Student: I want to learn what makes a binder better against one target, an Hpt domain protein from Roseovarius, which may be one domain of a longer protein. Its sequence is: MAEAFDTRQLEELYQQLGQARADDVICGVLEELATLLSMVERCYREGRRQDMRRHVNTLSQLAAQIGLPLVARVARDVINCIDTGHTVPLAATLSRLVRAGEHSLVEIWDLKDMPI
The starting design, a 94-residue minibinder, reads: MSIEEIFKKILENVSEVRKGLLEMFSKAKNDKEAKEYLKELYEKDPELALMLAFLYESVKVVDISDYDDEDFGEYLKIISKHVLEEVEKYRKKN

Tutor: Before any chemistry, a caution: nobody has made or tested any of these binders, and both the structures and the effects on binding are computed predictions.

Student: Where does the starting design sit in the model?

Tutor: It uses a loop and the helix that follows it, helix 5. In the loop, the binder's V61 lies against the target's H86 and P89, V62 meets D77 and T93, and D66 forms salt bridges with R73 and R96. At the start of helix 5, D71 pairs with R96 and R99. Further along, Y75, I78, I79 and H82 cover a mostly greasy patch of the target: V88, A91, A92 and T93. So the site has an arginine-rich side and a hydrophobic side.

Student: Start with the loop. Could you give me your verdict on V61S: a help, a hindrance, or neither for binding the target?

Tutor: A hindrance, by prediction. In the reference, V61 packs against the target's H86 and P89, while its backbone hydrogen-bonds to N80. With serine, the model settles on no trustworthy placement, so there are no new contacts to read. A likely reason is that small, polar serine gives up the greasy surface valine offers P89. The reference stays as it is.

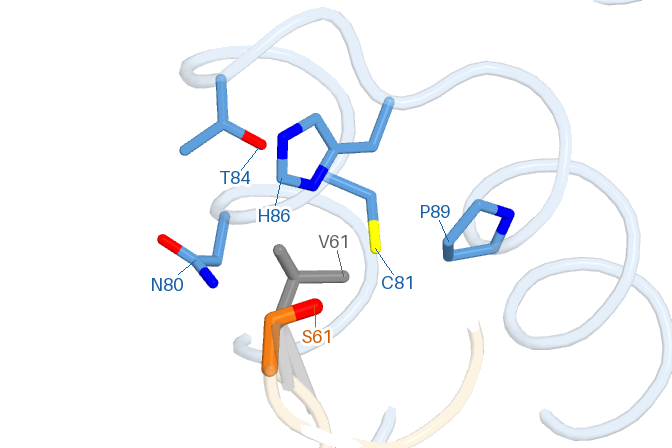
Close-up of V61S, with the old side chain in gray, the new one in orange and target residues including N80, H86 and P89 in blue. These views use one predicted model apiece and draw its polar contacts as dashes; the text follows the consensus of the predictions, so the two can differ.

Student: Now the acidic residue in the same loop. How should the D66A variant be ranked against the reference in binding the target?

Tutor: Below the reference, the predictions say. D66 forms salt bridges with the target's R73 and R96, and its backbone hydrogen-bonds to R96. Alanine has no charge to offer either arginine, which probably accounts for the loss, though the variant's own pose is too uncertain to confirm it. D66 stays.

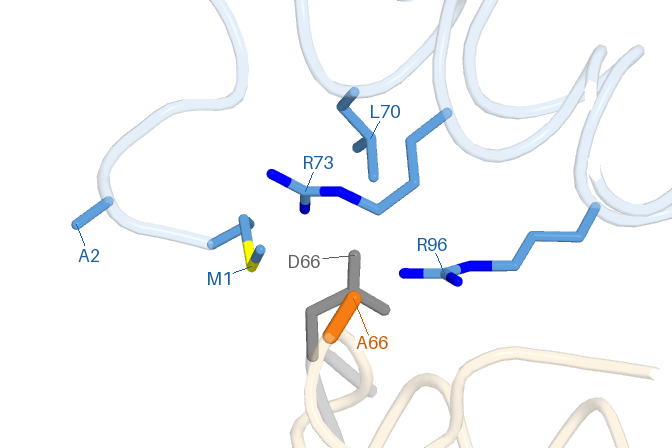
Close-up of D66A, with target residues including L70, R73 and R96.

Student: Next door is Y67, which lies against the target's R96. For binding, is the Y67A variant an upgrade or a downgrade?

Tutor: An upgrade, as modelled. A67 now only grazes R96, so the direct contact shrinks. The gains are in its neighbours: the backbone of D63 hydrogen-bonds to R96, D71 packs against R96, and D71's backbone hydrogen-bonds to R99. Perhaps removing the bulky ring lets the acidic residues settle closer to the arginines. Y67A is carried forward into the reference.

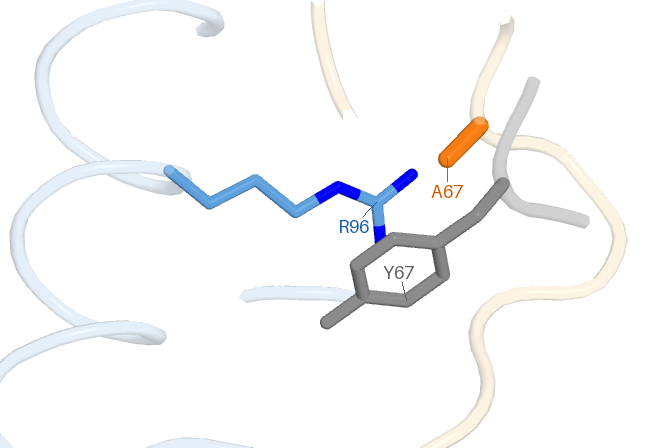
Close-up of Y67A beside the target's R96.

Student: On that new reference, does V62L favour binding or disfavour it?

Tutor: Disfavours it, and by a large predicted margin. V62 packs on the target's D77 and T93. The longer leucine keeps T93 but swaps D77 for P89, and two D71 contacts disappear: its packing on R96 and its backbone hydrogen bond to R99. The likeliest reading is that leucine is too big for this spot and disturbs the loop around it. V62 stays.

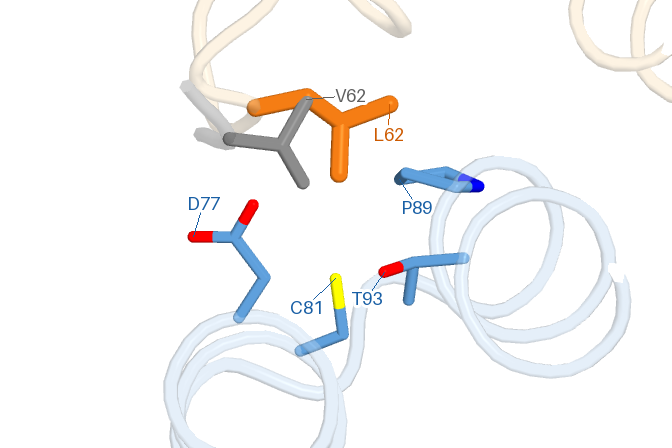
Close-up of V62L, with the target's D77, C81, P89 and T93.

Student: Let's move to helix 4, where S58 sits near the target's V88 and P89 with hardly any contact. Weaker or stronger: the binder with S58N?

Tutor: Stronger, according to the predictions. Asparagine is larger than serine, and N58 now packs against both V88 and P89. No other contact is seen to change, so this added coverage is the natural explanation, though still an inference. S58N joins Y67A in the reference.

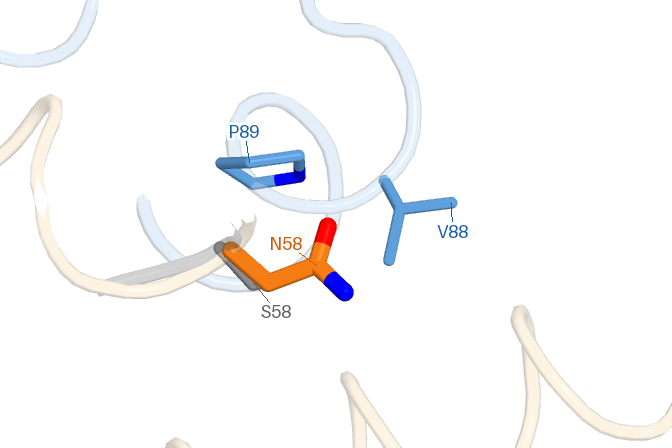
Close-up of S58N beside the target's V88 and P89.

Student: With the reference changed, V62L can be asked again. A help, a hindrance, or neither?

Tutor: A hindrance again, and again a large one in the modelling. L62 makes the same exchange, P89 for D77. This time the surroundings shift differently: D66's backbone and Y75 each gain a hydrogen bond to the target's R96, while D63's backbone loses its bond to R73, D71's loses its bond to R99, and I79 no longer packs on A92. Some contacts are gained, yet the prediction is far worse, so counting contacts is a poor guide. Leucine's extra size remains the simplest suspect. V62 stays.

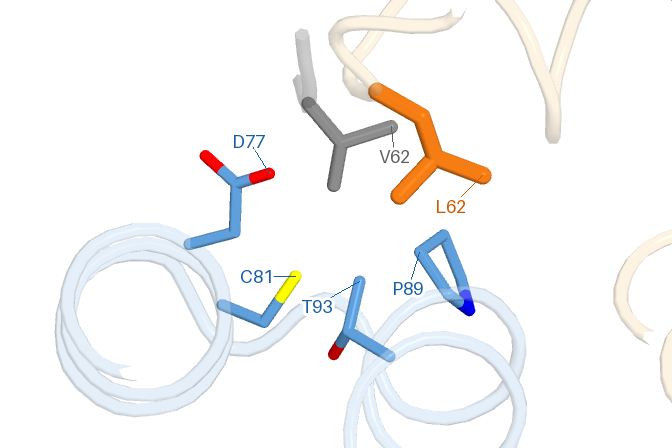
Close-up of V62L on the updated reference, with the target's D77, C81, P89 and T93.

Student: Back to position 61, this time with a larger greasy residue. How should the V61I variant be ranked against the reference?

Tutor: About level with it, as computed. I61 keeps the backbone hydrogen bond to N80 and the packing on H86 and P89, and adds a touch on the target's C81. That extra contact brings no clear predicted gain. Set beside V61S, it suggests that the position wants a hydrophobic side chain and that valine is already big enough. The reference keeps V61.

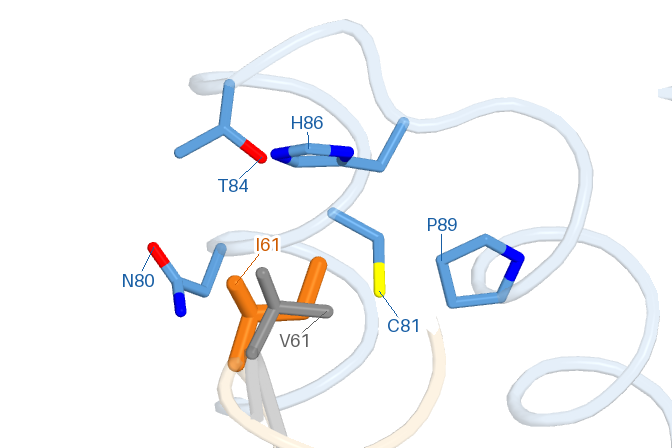
Close-up of V61I, with target residues including N80, C81, H86 and P89.

Student: Now helix 5. Y75 packs on the target's A92 and T93. Is the Y75W variant an upgrade or a downgrade?

Tutor: An upgrade, in the model's view. W75 still packs on A92, and it now hydrogen-bonds to T93. Nearby, I79 picks up packing on P89. Tryptophan combines a broad aromatic surface with a polar group, which plausibly suits a spot where an alanine sits beside a threonine. Y75W enters the reference, alongside Y67A and S58N.

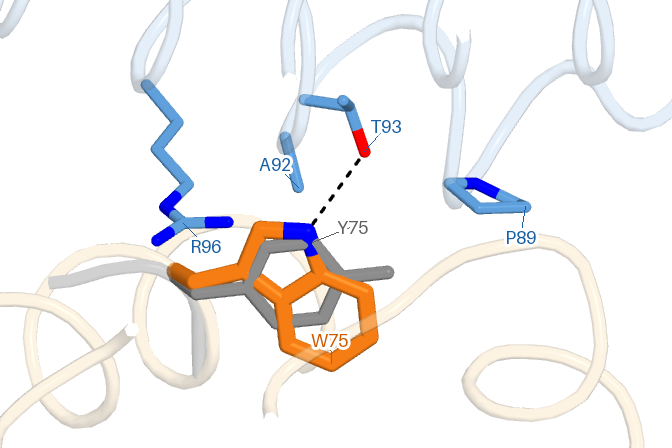
Close-up of Y75W, with the target's P89, A92, T93 and R96.

Student: D66 now packs on the target's L70 and R73 as well as forming its salt bridges with R73 and R96. Does D66P favour binding or disfavour it?

Tutor: Disfavours it, with a large predicted drop. No reliable pose emerges for the variant. Like alanine, proline carries no negative charge, so the salt bridges to both arginines cannot form. That shared loss may explain why both substitutions do badly here; proline's stiffness could add to the harm, but nothing isolates it. D66 stays.

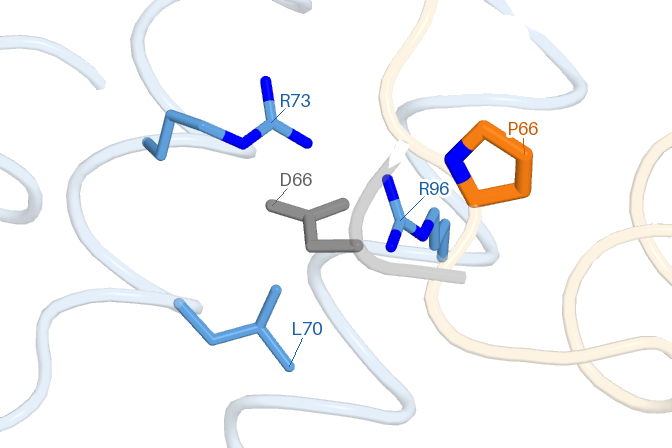
Close-up of D66P, laid onto the earlier design's pose, with the target's L70, R73 and R96.

Student: And W75R, at the position just changed: weaker or stronger?

Tutor: Weaker, and far so by prediction. W75's packing on A92 and hydrogen bond to T93 have no dependable replacement, because the variant's placement is unclear. Arginine brings a positive charge to a region that already holds the target's R96 and R99, so repulsion is a reasonable guess. W75 stays.

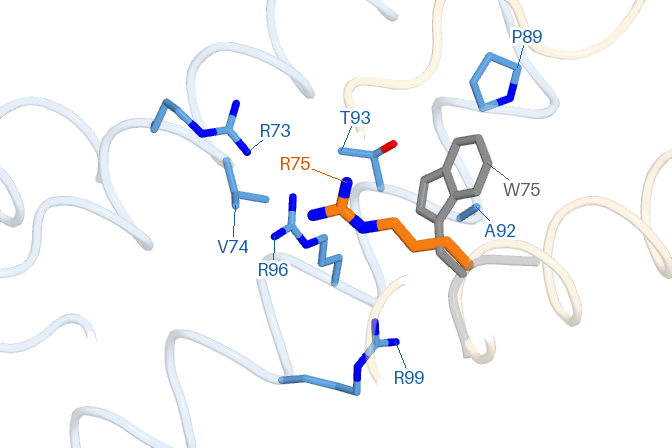
Close-up of W75R, laid onto the earlier design's pose, with target residues including A92, T93, R96 and R99.

Student: D68 is in the loop and only brushes the target's M1 and A2. What is your verdict on D68E, which keeps the charge: a help, a hindrance, or neither?

Tutor: A hindrance, and a large one as predicted. The contacts don't explain it: D68 has little to lose at the interface, and the variant has no trustworthy pose to examine. Glutamate differs from aspartate only in being longer, so the loop may be sensitive to size here, but that is a guess. D68 stays.

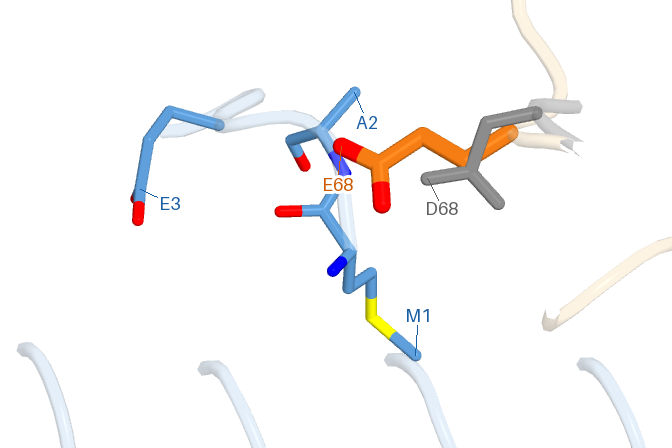
Close-up of D68E, laid onto the earlier design's pose, with the target's M1, A2 and E3.

Student: Return to position 75 with a greasy, flexible residue. How should the W75M variant be ranked against the reference?

Tutor: Below it, the predictions indicate. M75 still packs on A92 and reaches R96, but its side chain lacks the polar group that lets tryptophan hydrogen-bond to T93. Around it, N58's packing on V88 and a D66 backbone hydrogen bond to R96 appear, while D66 loses L70 and I79 loses P89. The missing T93 bond probably matters, though these shifts blur the picture. W75 stays.

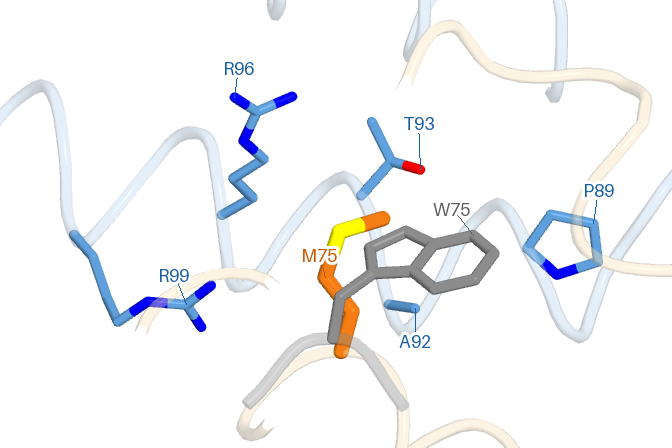
Close-up of W75M, with target residues including A92, T93 and R96.

Student: One turn along the helix, I79 packs on the target's V88, P89 and A92. Is I79R an upgrade or a downgrade?

Tutor: A downgrade, and a severe one in the modelling. All three of those target residues are hydrophobic, and arginine would place a charge among them, which is the likely problem. No confident placement is found for the variant. I79 stays.

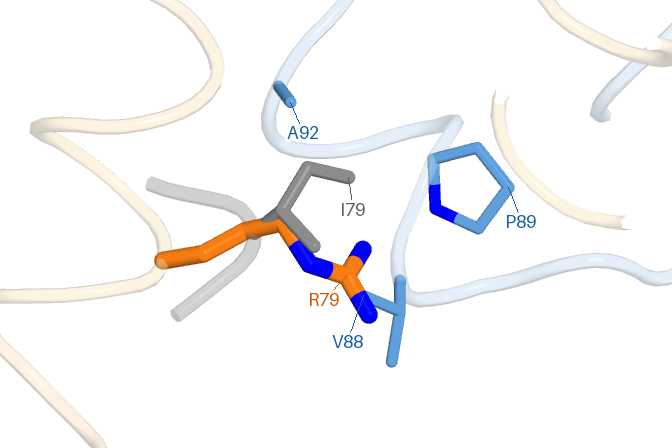
Close-up of I79R, laid onto the earlier design's pose, with the target's V88, P89 and A92.

Student: D63, in the loop, hydrogen-bonds through its backbone to the target's R73 and D77 and packs on R73. Does D63S favour binding or disfavour it?

Tutor: Neither, it seems; the variant is predicted to be about level. S63 keeps both backbone hydrogen bonds and loses only the packing on R73. Presumably the backbone does most of the work here, so a small polar side chain will do. The reference keeps D63.

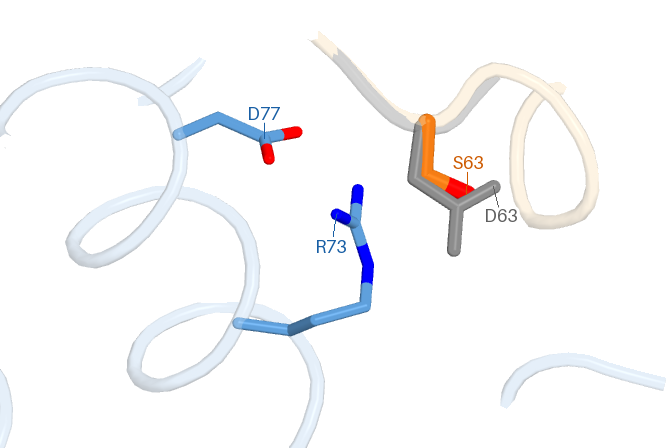
Close-up of D63S beside the target's R73 and D77.

Student: Then try the longer acid there. Weaker or stronger: the binder with D63E?

Tutor: Weaker, by a wide predicted margin. The charge is kept, yet the pose is no longer reliable. Since smaller serine is tolerated, glutamate's extra length is the likelier culprit, perhaps by upsetting the backbone's hold on R73 and D77. D63 stays.

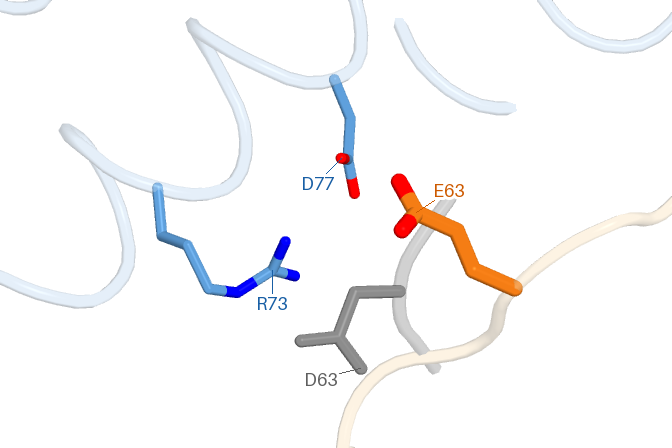
Close-up of D63E, laid onto the earlier design's pose, with the target's R73 and D77.

Student: Position 68 once more, now with the charge removed. Is D68A a help, a hindrance, or neither?

Tutor: A hindrance, again a large one on the computed ranking. D68's faint contact with M1 and A2 still can't account for it, and the variant has no clear pose. Lengthening the side chain and trimming it both fail, so aspartate may matter to the loop itself, but the contacts don't show how. D68 stays.

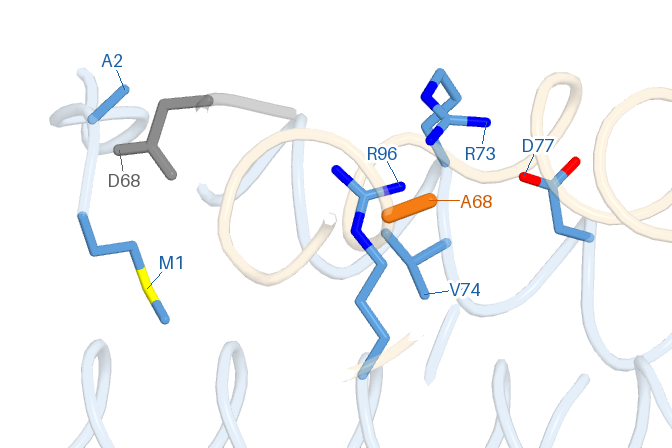
Close-up of D68A, laid onto the earlier design's pose, with target residues including M1, A2, R73 and R96.

Student: So which design stands as the overall best?

Tutor: The reference carrying S58N/Y67A/Y75W, predicted to bind far better than the starting design. Its sequence is: MSIEEIFKKILENVSEVRKGLLEMFSKAKNDKEAKEYLKELYEKDPELALMLAFLYENVKVVDISDADDEDFGEWLKIISKHVLEEVEKYRKKN

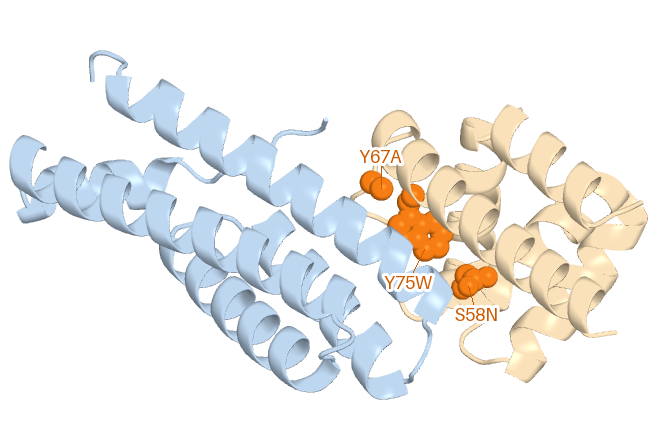
The whole final complex, with the target in pale blue, the binder in pale orange and the side chains that differ from the start as orange spheres.

Student: What does this target want from a binder, then?

Tutor: The predictions favour matching its two sides. Towards R73 and R96, keep an acid at 66; neither uncharged replacement holds up. D71 and E74 also face arginines, but no substitution tests them. Position 63 accepts aspartate or serine while its backbone holds R73 and D77, but not the longer glutamate.

On the greasy side, 61 wants a valine or isoleucine, 62 a valine rather than a leucine, and 79 a hydrophobic residue rather than an arginine. Position 75 does best with tryptophan, which both packs and hydrogen-bonds; tyrosine, methionine and arginine all rank lower. Asparagine at 58 adds useful cover over V88 and P89.

Student: And what should I avoid?

Tutor: Positive charge at 75 or 79, extra length at 62 or 63, and bulk at 67 for its own sake, since alanine is predicted to beat tyrosine there. Leave D68 alone too, even though its importance is unexplained. A residue that hardly touches the target can still matter to the prediction, and a new contact doesn't guarantee a better one.